Minibinder variants against a Gilvimarinus DUF2059 domain-containing protein

The starting design was a 72-residue minibinder that laid two helices across a largely helical target, a DUF2059 domain-containing protein from Gilvimarinus. All structures and outcomes described here were predicted computationally, and none was tested by experiment.

Target sequence, possibly a single domain of the protein: MKKLLATAALVLCSGAQAEPVYELMDLIGSKDQLNQMSGQMVNMMVQANPALAPYQDVIGQWSEKYFTWDAMKDDMVVIYKKYFTDAEIEKLIEFYSSPVGKKAIEVMPQLFQEGSQVGMRIAQEHQAELMQMLEDAKAENEAEAAE

Starting design: SIIQMIFPKVQAQSEDLLDKLDEVVEDEKSSEEEYLEVVKEFTVNIFGRMFSSYIDYAIEQDFDVLLEVFFN

The binder's first helix began against a methionine-rich stretch of the target (Met37, Met41, Met44 and Met45) and ended near target Ala51 and Leu52. Its second helix supplied most of the interface, running from target Tyr55 past Trp62 and Phe67 to the region around Tyr80, Phe84, Leu92 and Phe95. Each variant made a single swap in the best design so far.

I59W, in the binder's second helix, was predicted to be harmful. The isoleucine had rested against target Ile79, Tyr80 and Phe84, and with tryptophan in its place the binder could not be positioned reliably. The indole may have been too bulky for that spot, though there were no dependable new contacts to confirm this. Isoleucine was kept.

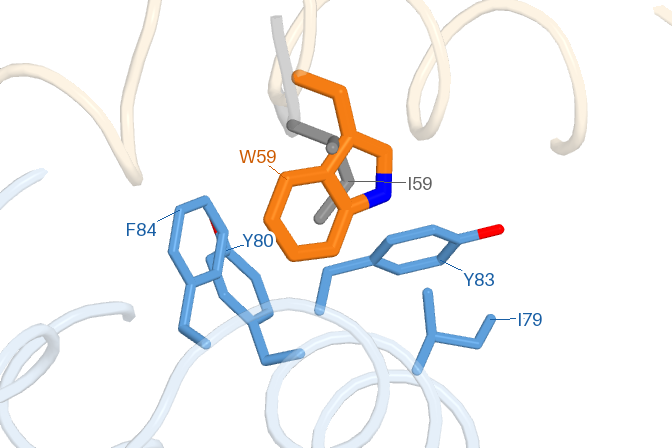
I59W overlaid on the earlier design's pose, with the old side chain in gray, the new one in orange, and target Ile79, Tyr80, Tyr83 and Phe84 in blue. Throughout, dashed lines are the polar contacts of just the one model drawn; the text follows the consensus of the predictions, so the two can differ.

With F63K, one turn further along, predicted binding was improved. The phenylalanine had touched target Tyr83 and Phe84, and the lysine touched the same rings. Lysine can lay its methylene chain along an aromatic face while its charge stays in water, which may have suited a partly exposed position. The swap was carried forward.

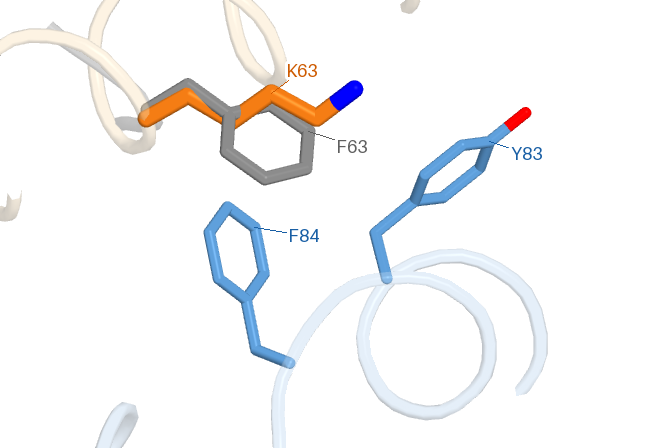
F63K beside target Tyr83 and Phe84.

L66R greatly reduced predicted binding and was dropped. The leucine, late in the second helix, had nestled among target Phe84, Glu88 and Leu92, whereas the arginine variant gave no trustworthy bound arrangement. A long, charged side chain probably fitted poorly between the target's phenylalanine and leucine, even with a glutamate nearby.

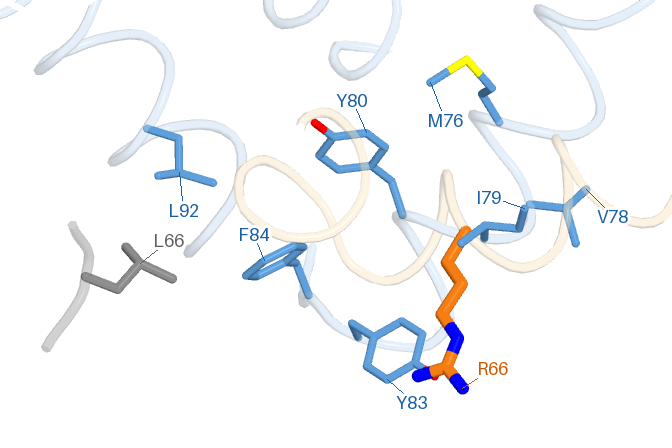
L66R overlaid on the earlier design's pose, with target residues including Ile79, Tyr80, Tyr83, Phe84 and Leu92.

Y35L, near the start of the second helix, was predicted to be strongly deleterious. The binder's tyrosine had leaned on target Tyr55 and formed a hydrogen bond to the backbone of target Ala51. With leucine, the binder's placement became uncertain, so the cause could not be traced to any particular contact. The tyrosine stayed.

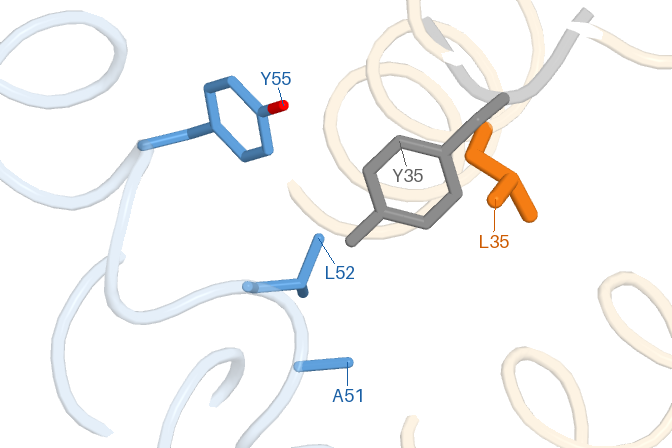
Y35L overlaid on the earlier design's pose, near target Ala51, Leu52 and Tyr55.

M50W left predicted binding essentially unchanged. In the middle of the second helix, the methionine had met target Met37 and Met41, and tryptophan kept both while also reaching Leu34. Binder Ile55 gained target Met76, but binder Val44 lost target Trp62, and binder Phe51 lost target Met37 and Phe67. The larger ring seemed to redistribute the packing without a net gain, and it was not adopted.

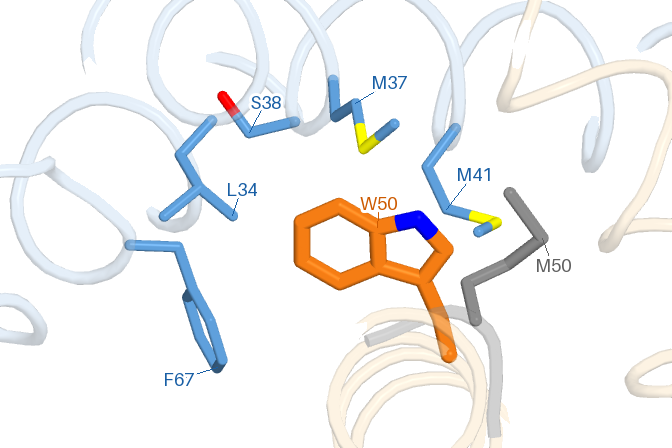
M50W among target Leu34, Met37, Ser38, Met41 and Phe67.

D62H greatly improved predicted binding. The aspartate, on the second helix, had made hydrogen bonds to target Tyr80 and Tyr96 while lying against Phe84 and Leu92. Histidine preserved all of this and added close packing with target Ile28 and both tyrosines. A ring that can be neutral and still form hydrogen bonds plausibly suited this hydrophobic pocket better than a carboxylate, which is costly to remove from water. Elsewhere, binder Ser1 gained a hydrogen bond to target Gln40 and binder Gln4 reached target Met44, while binder Ile2, Asp22 and Phe51 lost their links to target Gln33, Asn49 and Leu34, respectively. The best design so far now carried F63K and D62H.

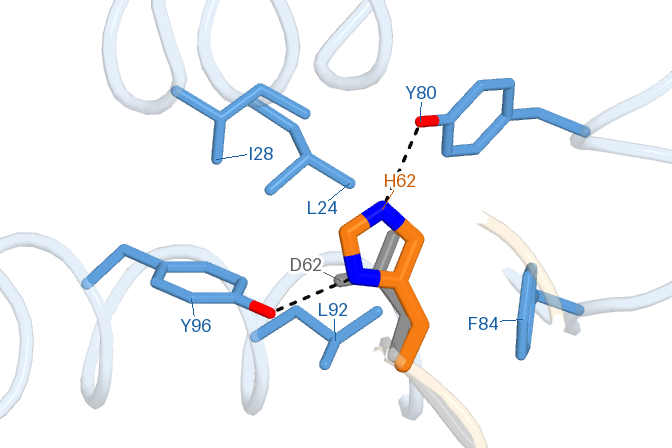
D62H with target Leu24, Ile28, Tyr80, Phe84, Leu92 and Tyr96.

F42I was predicted to be beneficial. The phenylalanine, on the second helix, had contacted target Met45 and Leu52, and the smaller isoleucine kept only Leu52. On the first helix, binder Ile2 regained target Gln33, binder Gln11 met target Ala48, and the backbone of binder Leu18 formed a hydrogen bond with target Asn49. In exchange, binder Ile3 and Phe7 left target Met41, and binder Thr43 left target Met45. Removing bulk may have let the first helix settle more favorably. F42I joined the two swaps already kept.

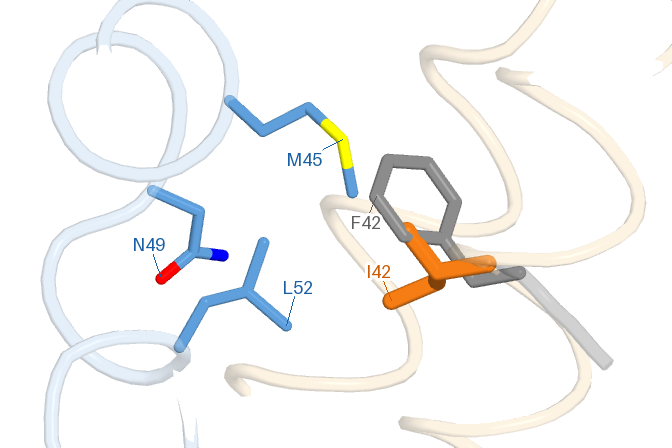
F42I next to target Met45, Asn49 and Leu52.

At the neighboring position, T43V was predicted to be very harmful and was not kept. Valine touched target Ile59 and Trp62 just as threonine had, but the first-helix contacts that had arrived with F42I, to target Gln33, Ala48 and Asn49, disappeared. The two side chains are nearly the same shape, which suggests that the hydroxyl mattered, although the local contacts did not show how.

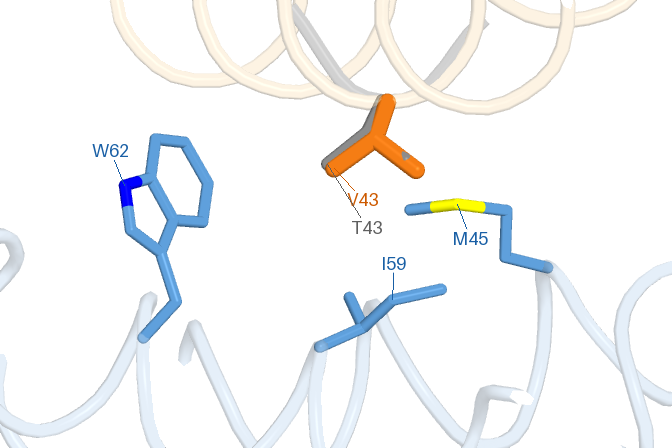
T43V with target Met45, Ile59 and Trp62.

E15Q, on the first helix, was predicted to be neutral. Neither glutamate nor glutamine made a lasting contact with the target, so the charge there probably had little bearing on the interface. Glutamate was retained.

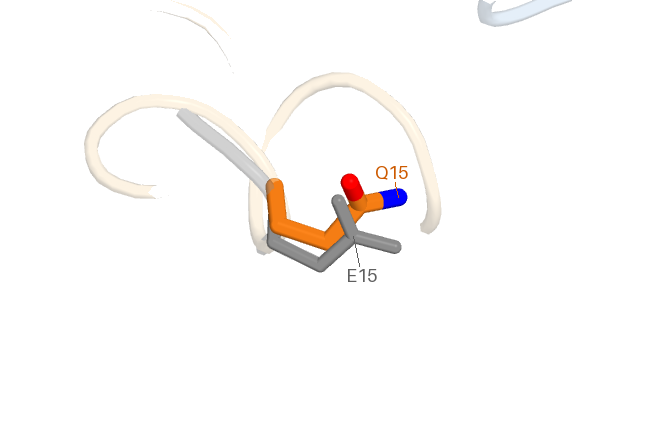
E15Q, with no target residue near enough to be drawn.

Y35M reduced predicted binding and was set aside. Methionine still lay against target Tyr55 but lacked the tyrosine's hydrogen bond to the backbone of target Ala51. Binder Gln11 traded its contact with target Ala48 for a hydrogen bond to target Asn49, which in turn lost its bonds to binder Asp22 and the Leu18 backbone. This rearrangement may have contributed to the decline.

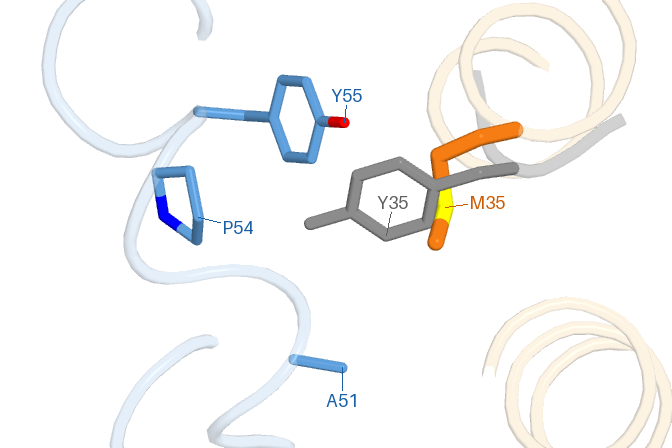
Y35M beside target Ala51, Pro54 and Tyr55.

Y35I, at the same position, was predicted to be harmless. Isoleucine only grazed target Tyr55 and made no hydrogen bond to target Ala51, so neither that bond nor an aromatic ring appeared indispensable. The contacts at this position did not explain why isoleucine was tolerated when leucine and methionine were not. With nothing gained, tyrosine remained.

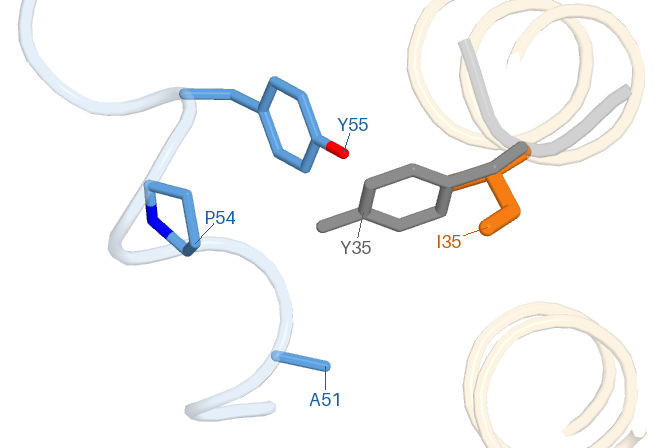
Y35I beside target Ala51, Pro54 and Tyr55.

After L18F, predicted binding was about the same. The leucine, on the first helix, had engaged target Asn49 through a backbone hydrogen bond, whereas phenylalanine rested against target Ala48 and Asn49. Other contacts shifted both ways: binder Tyr54, for example, gained a hydrogen bond to target Ser30, while binder Phe47 lost target Val42. The changes apparently balanced out, and leucine was kept.

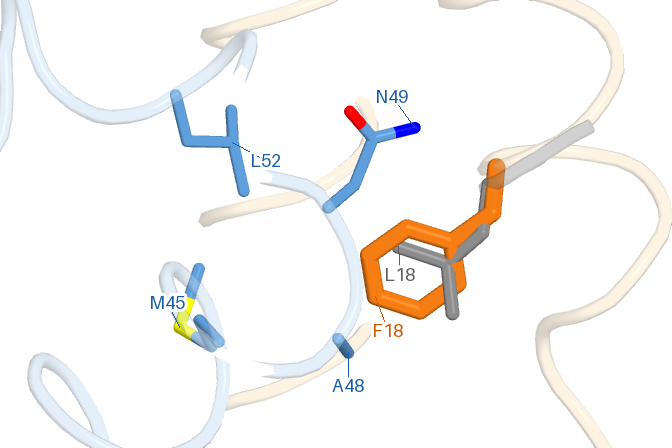
L18F near target Met45, Ala48, Asn49 and Leu52.

I2M, at the binder's N-terminal end, was predicted to be deleterious. Isoleucine had sat against target Gln33, which methionine scarcely reached. Further along the helix, binder Gln11 lost target Ala48, and binder Leu18 and Asp22 lost their hydrogen bonds to target Asn49, although Leu18 now lay against it. The branched isoleucine may have helped hold the first helix in place, and it stayed in the design.

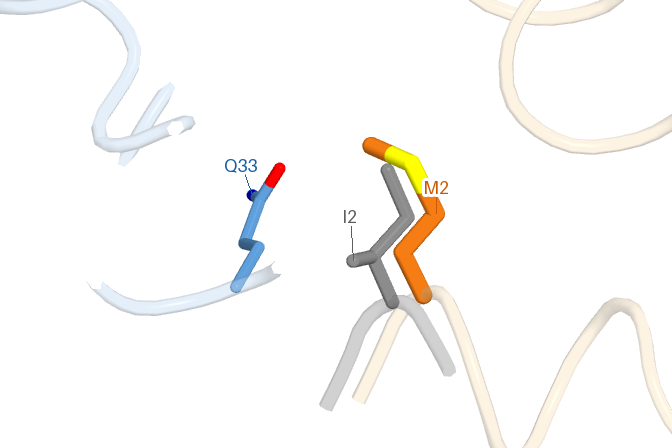
I2M next to target Gln33.

Predicted binding fell sharply with I55Y. The isoleucine, on the second helix, had fitted against target Met76 and Ile79, and tyrosine extended to Met72 as well. The first helix rearranged its contacts around target Ala48 and Asn49, while binder Ser1 and Ile2 let go of target Gln40 and Gln33. A larger ring with a polar tip may have shifted the binder on this nonpolar patch, despite touching more of it. The swap was discarded.

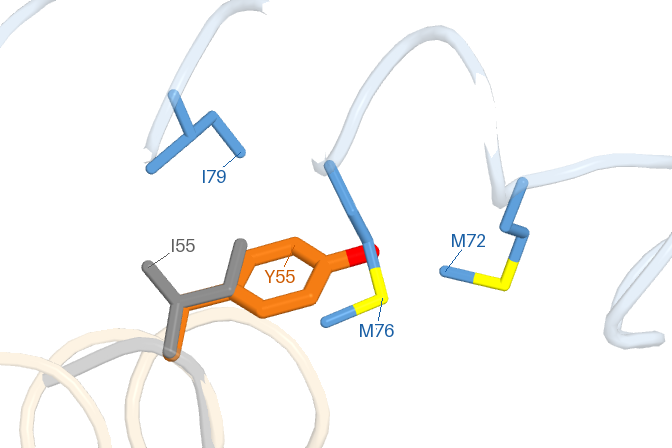
I55Y with target Met72, Met76 and Ile79.

Q4Y, early in the first helix, was predicted to be harmful and was not carried forward. Glutamine had touched target Met44, and tyrosine touched both Met44 and target Gln40. The contacts offered no explanation for the result.

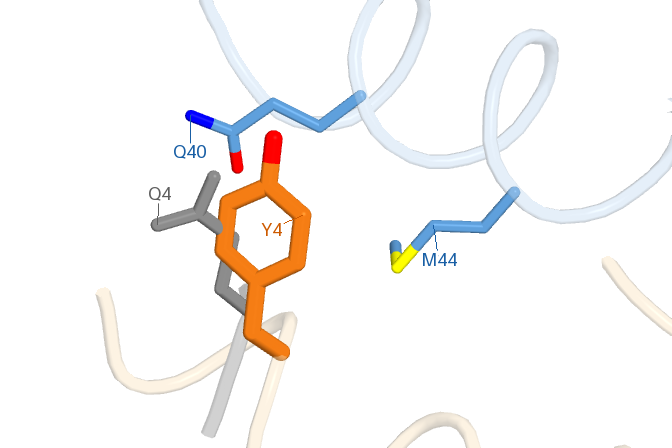
Q4Y beside target Gln40 and Met44.

L21M strongly reduced predicted binding. The leucine, late in the first helix, had covered target Ala51 and Leu52, but methionine held only Ala51. Binder Gln11 also lost target Ala48, and the hydrogen bonds from binder Leu18 and Asp22 to target Asn49 vanished, though binder Tyr54 gained target Met76. Leucine's forked shape probably seated this part of the helix better than a flexible, unbranched chain, and it was retained.

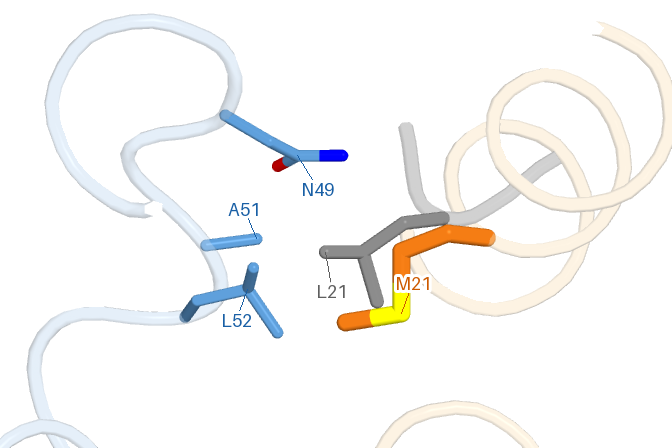
L21M near target Asn49, Ala51 and Leu52.

F47Q was predicted to be neutral. At the center of the second helix, phenylalanine had filled a broad pocket lined by target Ser38, Met41, Val42, Met45, Trp62, Ser63 and Phe67. Glutamine stayed in touch with Met41, Trp62 and Phe67 and formed a hydrogen bond to Ser63. Binder Ile46 also gained target Met41 and binder Tyr54 gained target Ser30 and Met76, while binder Phe70 lost target Glu94. The new interactions may have offset the missing ring, but the swap was not adopted.

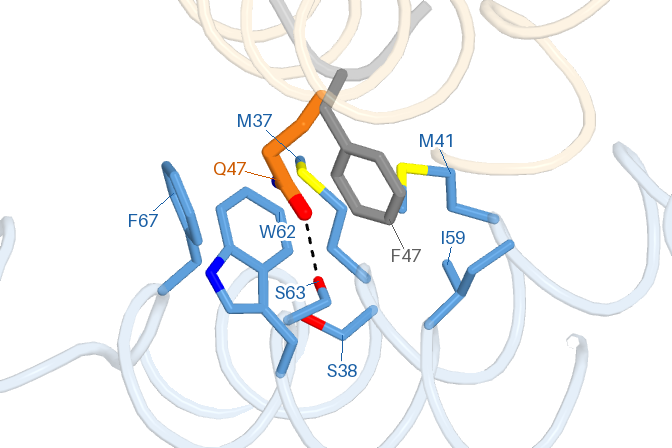
F47Q among target Met37, Ser38, Met41, Ile59, Trp62, Ser63 and Phe67.

The best design overall combined F42I, D62H and F63K. Its interface was modelled with confidence, and its predicted binding was greatly improved over that of the starting design.

Final design: SIIQMIFPKVQAQSEDLLDKLDEVVEDEKSSEEEYLEVVKEITVNIFGRMFSSYIDYAIEQHKDVLLEVFFN

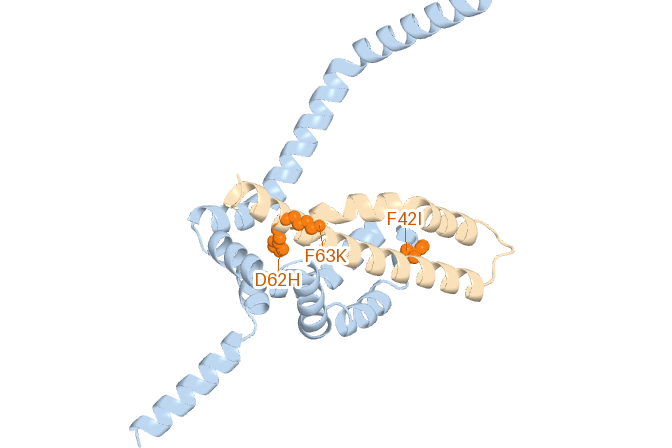
The whole final complex, with the target in pale blue, the binder in pale orange, and the side chains changed by F42I, D62H and F63K as orange spheres.

Taken together, the predictions favored a long, mostly hydrophobic binding face with a few well-placed polar groups. The largest gain came from histidine at binder position 62, which combined ring packing with hydrogen bonds to target Tyr80 and Tyr96. Around it, the favored binder residues were the medium-sized aliphatics Ile55, Ile59 and Leu66, with lysine preferred to phenylalanine at 63. Against target Leu52, the predictions favored the branched side chains of binder Leu21 and Ile42, and they also favored keeping binder Thr43, Ile2 and Gln4. Several poorer variants lost the first helix's hydrogen bonds from Leu18 or Asp22 to target Asn49, making that region worth watching even after a distant swap.

Binder position 35 accepted tyrosine or isoleucine, and there was room for glutamine at 15 or 47, phenylalanine at 18 and tryptophan at 50. The predictions argued against large aromatics at 4, 55 and 59, arginine at 66, methionine at 2, 21 and 35, leucine at 35, and valine at 43.